# A minibinder on the helix, strands and loops of TonB

The surface this binder covered on TonB from Mariniradius had three parts: a polar, partly acidic loop, a hydrophobic patch where a helix met a strand, and the strand's continuation toward the end of the chain. The binder was a 71-residue miniprotein with three helices and a short tail.

Target sequence, possibly a single domain of the protein: MKTKLIITALLTAAMFYAFPSTAHETAKSKETVQQQVDEMPVPPGGMEGWINYFKNNLKYPEAAKKNGVEGMVMLSFIVRKDGSVSDVQVLRGIGAGCDEEAVRLLTNSEKWTPGKKENKPVDVEMKLPVQFKL

Starting binder: SEEVEEILELIEEGAEEVDEAVNEGASFEEALRLVRRIMRRLRRKAKTRRGRAYVEMGRFVLMNLIPIRPQ

In silico complex, binder last:
Amino acid sequence: MKTKLIITALLTAAMFYAFPSTAHETAKSKETVQQQVDEMPVPPGGMEGWINYFKNNLKYPEAAKKNGVEGMVMLSFIVRKDGSVSDVQVLRGIGAGCDEEAVRLLTNSEKWTPGKKENKPVDVEMKLPVQFKL
Amino acid sequence: SEEVEEILELIEEGAEEVDEAVNEGASFEEALRLVRRIMRRLRRKAKTRRGRAYVEMGRFVLMNLIPIRPQ
């Protein structure tokens, strides 16, 4: 076991305990802003069209292929009430160019059908896994 | 609502189950059967139209976890 790993873990723990309330405030803000909807956004072409879009447009990064990098990239994004995708963030990545490719695919998708609340289109925050398997 | 929050939590748990199965070498049909089992649990929790909307979003998320590998 390497001493550097032990030191890193201790410093990370001290940082979290030194800033107590940040996670609490983030959770409250997230809950307050995130609204529940009556209809979820629908990707362009529905589920089948979305699967075909990824199948036809996903480019496995060459560095990831050469190094055997596989895994799941988790994205967060907003489907706006006009159907556009915005605020794309990588919540969990795997590197080797896969994170950037996942963002590219989502950002370049056609317009979505927006979510609705009380029959009115609304912005909806979504999470999307993108699998990279050789 | 409390229903939606519970459904979202179950979707996250289900996503972990599917991801684990895929990483352990589950075939497409095995992963699909797992997704169907998770969907039955989710649908049982949905008692409102809003709850059913979130269950369908769960189906979308879970299906996207199954990799497609052309021969």

The binding changes reflect how a model judged each variant's interface, so structures and outcomes alike were computed, not measured. Each step mutated the incumbent, the best design up to that point.

## Helix 1 and the target's polar loop

Step 1 combined V4L and E12L, and the prediction was reduced affinity. The binder's Val4 had only grazed target Gln36, and its Glu12 had no steady partner. The variant could not be placed reliably, which those sparse contacts do not explain.

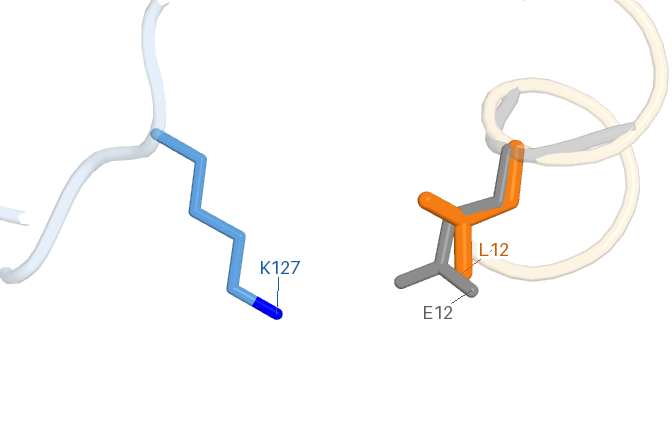
E12L near target Lys127, overlaid on the earlier pose, with the old side chain gray, the new one orange and target residues blue. Throughout, dashed lines are the polar contacts of just the one model drawn; the text follows the consensus of the predictions, so the two can differ.

## Helix 3 across the patch and loop

In step 2, F60M with R69H appeared to leave modelled binding no better or worse. Binder Phe60 had nestled among target Pro43, Met47, Trp50, Trp112 and Leu128, whereas methionine met Met47, Glu48 and Ile51 in a different pose. In the tail, His69 lost the arginine's contacts with target Lys133 and Leu134. The starting design stayed.

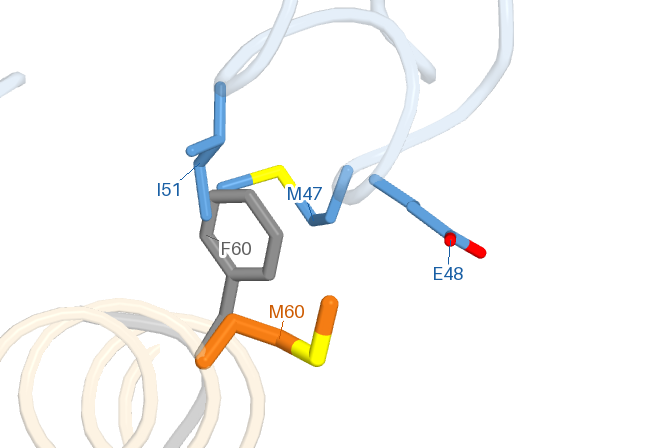
F60M with target Met47, Glu48 and Ile51, the old binder overlaid on the new pose.

Step 3, R50E with Y54A, was predicted to bind about as well as the incumbent and was not kept. Binder Arg50 and Tyr54 had both hydrogen-bonded to the backbone of target Val37. Glu50 replaced a salt bridge to target Asp38 with a like charge, and Ala54 had no steady partner. The pose shifted, and new contacts elsewhere may have compensated.

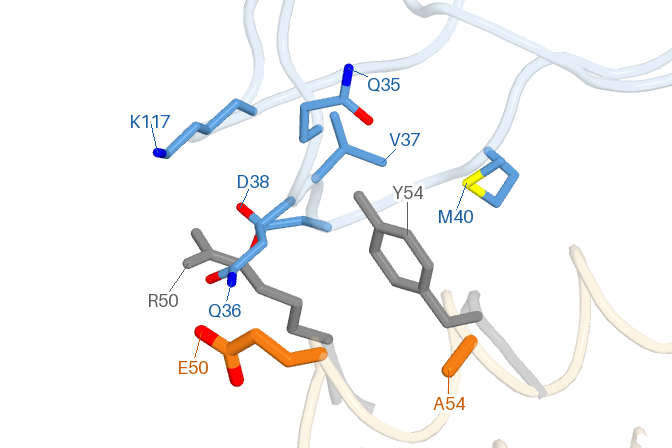
R50E and Y54A beside target Gln36, Val37, Asp38 and Met40.

With E12D and N64H in place, the step 4 binder was predicted to underperform the incumbent. Its Asn64 had hydrogen-bonded to target Trp50 and rested against Leu128 and Pro129, while position 12 had no steady contact. No reliable pose emerged, perhaps because a histidine ring fitted poorly where the small amide had sat.

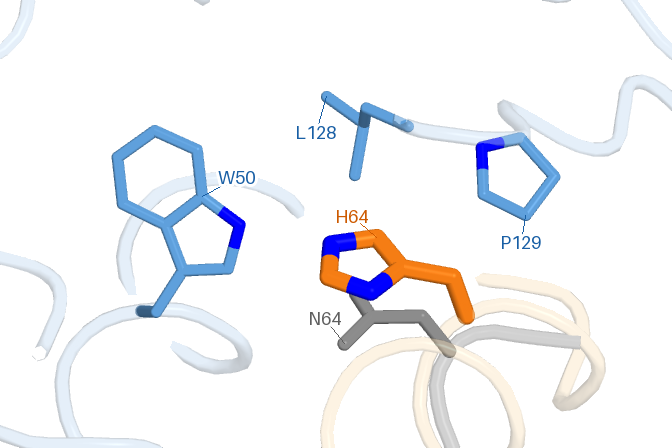
N64H among target Trp50, Leu128 and Pro129.

The Y54A and M57A variant of step 5 bound worse in the model, with no dependable pose. Both original side chains had leaned on target Met40, so trimming them together plausibly removed too much hydrophobic cover.

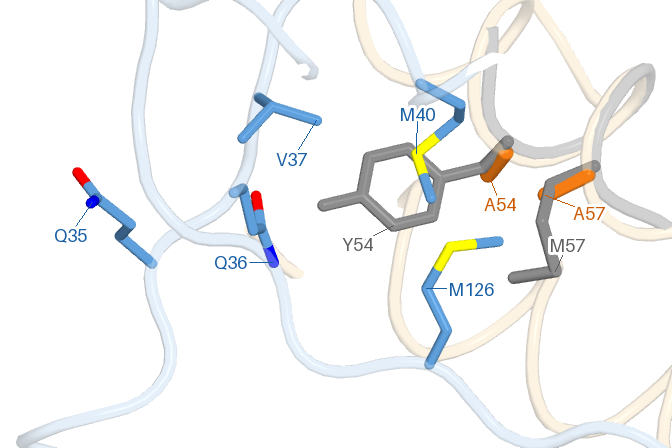
Y54A and M57A, overlaid on the earlier pose, near target Gln36, Val37 and Met40.

## Along the target's strands

Step 6 paired D19I with V22Q, a combination predicted to weaken binding. On helix 1, Asp19 had touched target Met72, and Val22 had brushed target Gln131 and Lys133. Reversing their polar and nonpolar characters left the binder's placement uncertain, and neither mutation could be singled out.

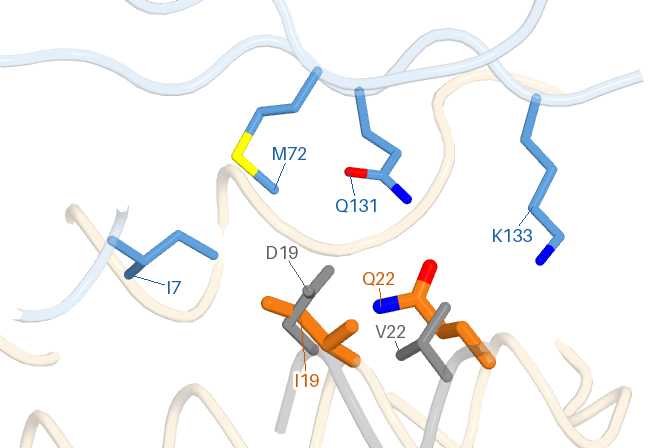
D19I and V22Q near target Met72, Gln131 and Lys133.

In step 7, K45V with V61I appeared to improve modelled binding, and both were carried forward. Binder position 45 made no steady contact either way. Val61 had rested on target Pro129, while the larger isoleucine reached target Leu10. Helix 1 also gained contacts with target Thr3 and Ile7, so engaging the target's N-terminal stretch may have helped.

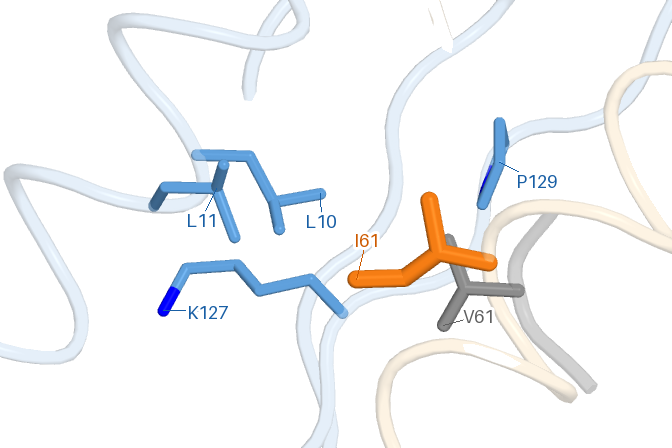
V61I with target Leu10, Leu11, Lys127 and Pro129.

## Around target Met40

Step 8, M57A with R69D, was predicted to bind far worse than the new incumbent and gave no trustworthy pose. Binder Met57 had covered target Met40, whereas Arg69 only skimmed the target's last residues. Lost methionine packing seemed the likelier cause.

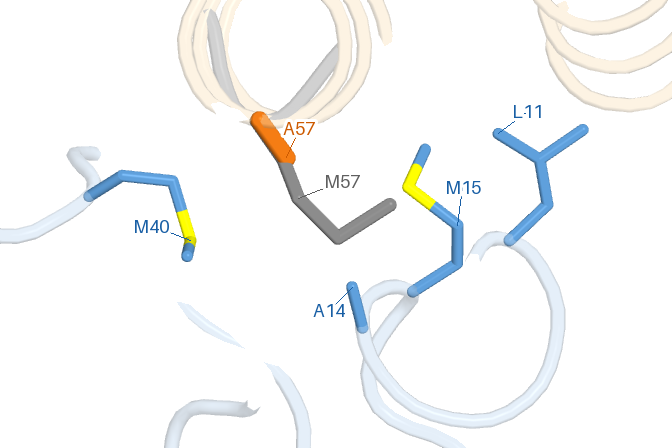
M57A near target Leu11, Ala14, Met15 and Met40.

With R49M and M57D in step 9, predicted binding fell far below the incumbent's, again without a reliable pose. Binder Arg49 had formed a salt bridge with target Glu39 and a hydrogen bond with Asn119. The pair removed a complementary charge and put another charge where target Met40 had lain, both plausibly costly.

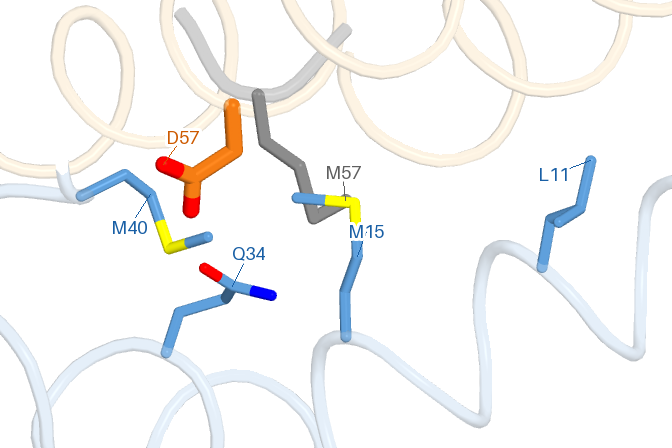
M57D near target Leu11, Met15 and Met40.

## The flanking helices and the tail

The D19E and F28W variant of step 10 was expected to bind worse. Binder Glu19 still touched target Thr3 but lacked the aspartate's hydrogen bond, and Trp28 lost the phenylalanine's contact with target Ile51. The backbone hydrogen bond from binder Leu65 to target Gln131 also vanished, suggesting that the larger residues disturbed the fit.

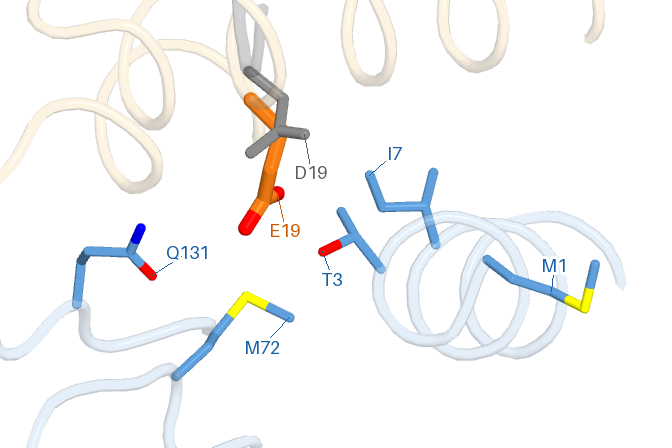
D19E near target Thr3, Met72 and Gln131.

Step 11 brought I68V and R69D, a pair predicted to enhance affinity, and it became the incumbent. In the tail, Val68 kept target Phe54 and Lys55 as neighbors and added Leu58. Binder Asp69 lay just within reach of target Lys55, where a negative charge may have been welcome. Binder Asp19 also gained a hydrogen bond to target Gln131, and Arg50 regained its salt bridge to target Asp38.

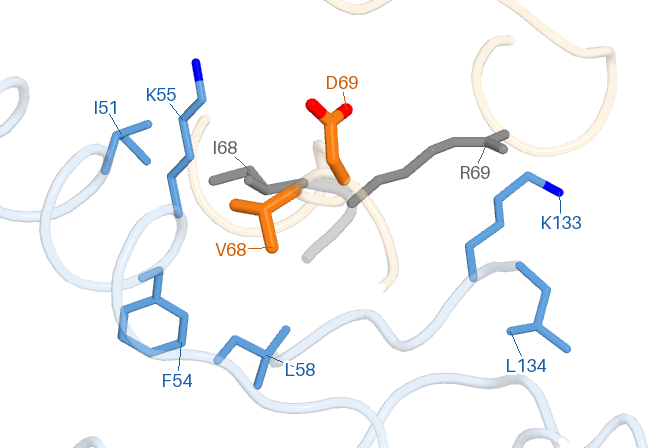
I68V and R69D with target Phe54, Lys55, Leu58 and Lys133.

## Helix 3 over target Met40 and Met47

In step 12, E5A, R59G and M63L appeared to leave modelled binding weaker. Binder Gly59 gave up most of the arginine's contact with target Met47, while Leu63 retained target Met47 and Ile51. Ala5 lost only a faint touch on target Met15. Glycine may have cost both packing and helix stability.

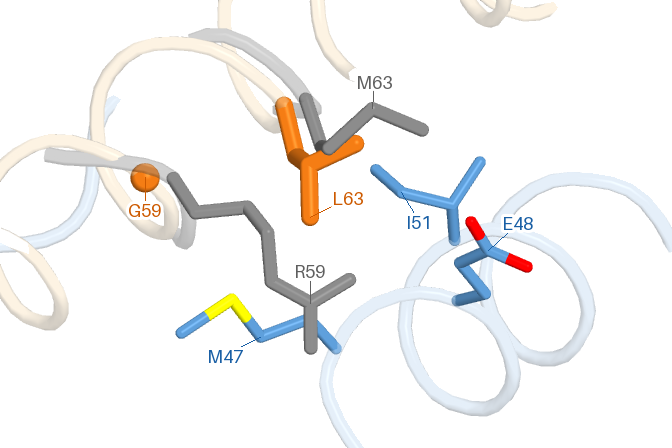
M63L and R59G against target Met47, Glu48 and Ile51.

Step 13 combined A53G, R59E and M63I, and predicted binding was far worse than the incumbent's. Binder positions 59 and 63 kept their partners, but Gly53 lost the alanine's contacts with target Asp38 and Glu39, and binder Arg50 lost its salt bridge. Glycine and branched isoleucine might have loosened helix 3, though no mutation was isolated.

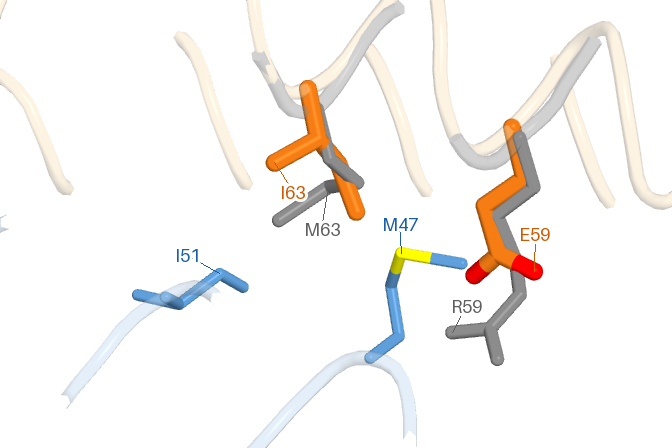
M63I and R59E against target Met47 and Ile51.

With M39L and M57A in place, step 14 underperformed the incumbent in the model. Binder position 39 had no steady contact before or after. Ala57 still touched target Met40, but binder Tyr54 no longer did, again suggesting thinner cover over that methionine.

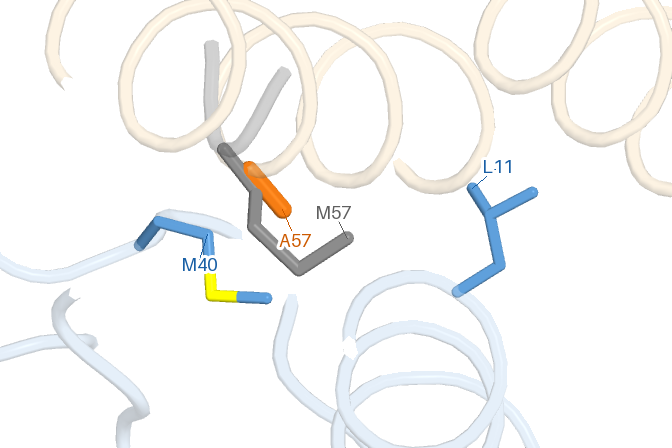
M57A with target Leu11 and Met40.

The F60M, P67L and P70R variant of step 15 was computed to bind far worse, in a different pose. Of the target pocket around binder Phe60, methionine retained only Met47. The tail also lost the contacts its prolines had made with target Lys133 and Tyr60. Since F60M had been tolerated in step 2, the proline losses or the changed background probably contributed.

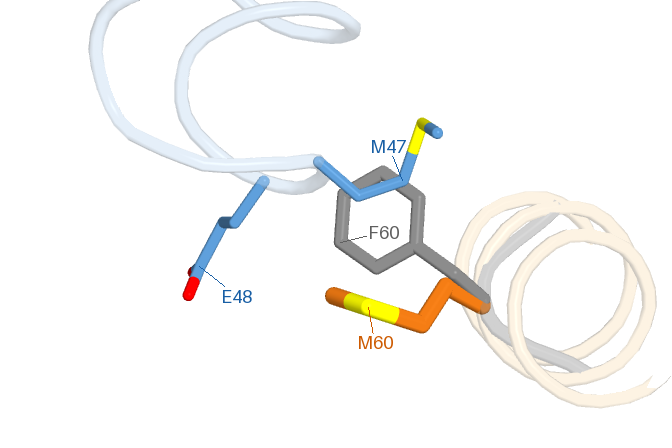
F60M with target Met47 and Glu48, the old binder overlaid on the new pose.

## The polar loop and the periphery

For step 16, L8E, A31L and R50Q, the prediction was enhanced affinity, and all three were kept. Binder Gln50 exchanged the salt bridge with target Asp38 for a hydrogen bond to the backbone of target Gln35, so a neutral polar group apparently sufficed. Glu8 lost the leucine's contact with target Met15, and binder position 31 had no steady partner. These contacts do not clearly explain the gain.

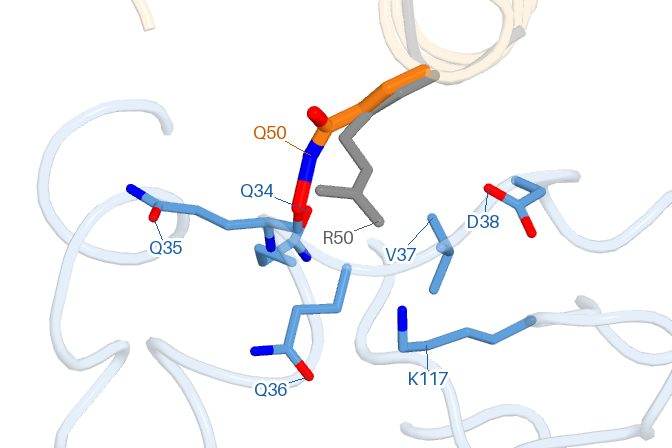
R50Q beside target Gln35, Gln36, Val37 and Asp38.

In step 17, E5R with M39L appeared to strengthen modelled binding, giving a new incumbent. Neither position held a steady target contact, so any effect was presumably indirect, though binder Pro70 picked up target Tyr60. The presence of M39L here made M57A the likelier culprit in step 14.

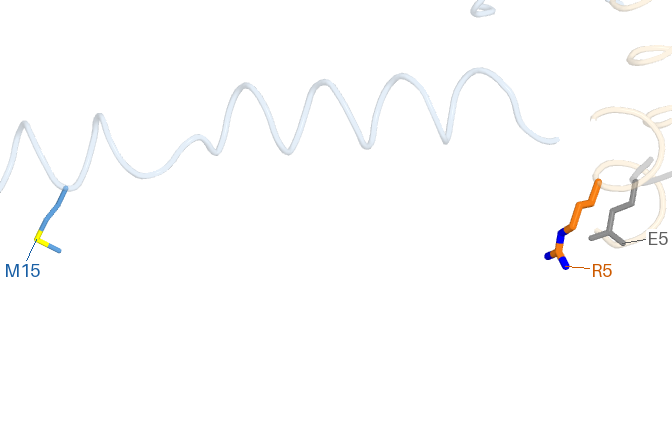
E5R near target Met15.

Step 18, E12D, E20R and Y54A, was predicted to bind better than the incumbent and replaced it. Binder positions 12 and 20 had no steady partners, and Ala54 gave up the tyrosine's contact with target Met40. Meanwhile, binder Ser1 and Val4 engaged target Gln36, and Gln50 moved against target Asp38. Removing the ring may have let the target's loop settle differently, although Y54A was never tested alone.

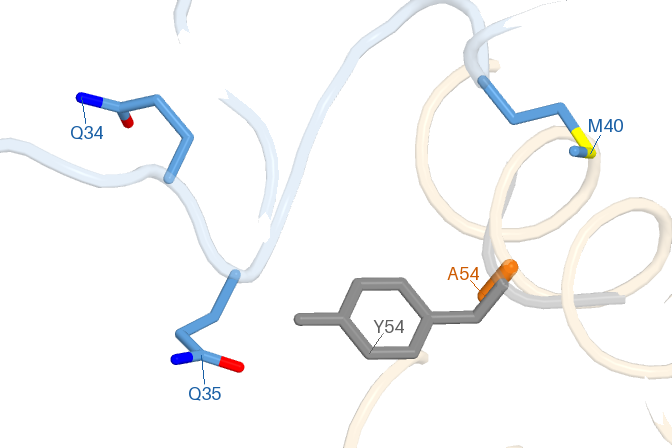
Y54A near target Gln34, Gln35 and Met40.

## Beside target Trp50

With D19E and N64G in step 19, the binder was predicted to fall far short of the incumbent. Its Glu19 kept the hydrogen bond to target Gln131, but Gly64 lost the one to target Trp50 and only skimmed the neighboring strand. Together with step 4, this suggested that asparagine supplied a fit that neither histidine nor glycine could reproduce.

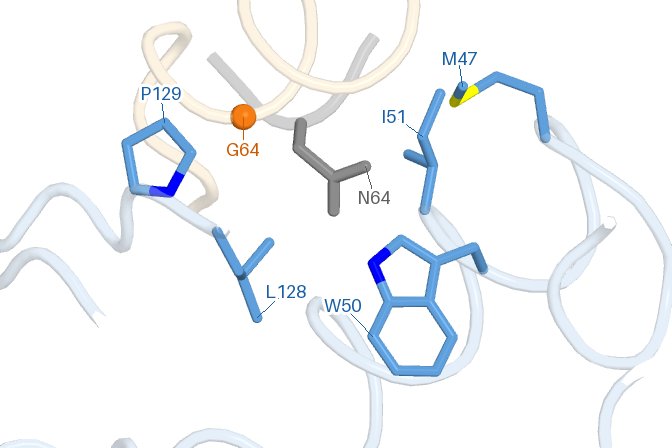
N64G among target Trp50, Leu128 and Pro129.

## The whole interface

The best design came from step 18. It had a confidently modelled interface and was predicted to bind far better than the start. It carried E5R, L8E, E12D, E20R, A31L, M39L, K45V, R50Q, Y54A, V61I, I68V and R69D.

Final binder: SEEVREIEELIDEGAEEVDRAVNEGASFEELLRLVRRILRRLRRVAKTRQGRAAVEMGRFILMNLIPVDPQ

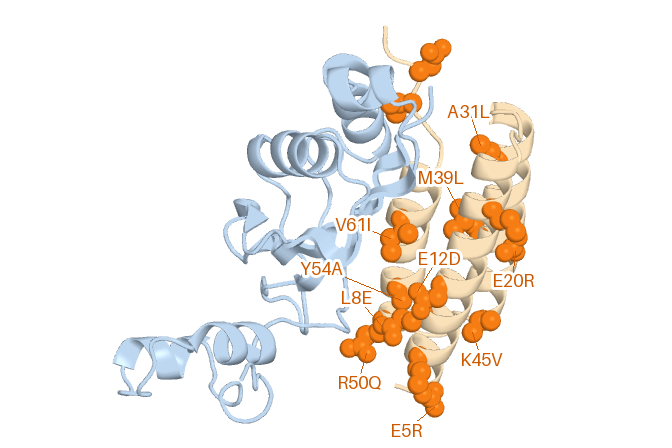
The final complex, with the target pale blue, the binder pale orange and side chains that differ from the start as orange spheres.

The predictions favored a binder whose third helix carried the interface, though mutations always came in groups, so each preference is an inference. At the center, aromatic Phe60 filled the pocket that included target Met47, Trp50, Trp112 and Leu128, and the small amide of Asn64 hydrogen-bonded to target Trp50. A long hydrophobic side chain at binder position 57 covered target Met40, while Ile61 and Leu65 lay against target Pro129.

Around that core, the predictions favored binder Arg49 opposite target Glu39, Gln50 and a small Ala53 against the target's polar loop, Asp19 beside target Gln131, and a compact Val68 near target Lys55. The binder's tyrosine at 54 was dispensable. The predictions argued against shortening or charging binder position 57, replacing its Asn64, putting glycine into helix 3, or changing Phe60 together with the tail's prolines.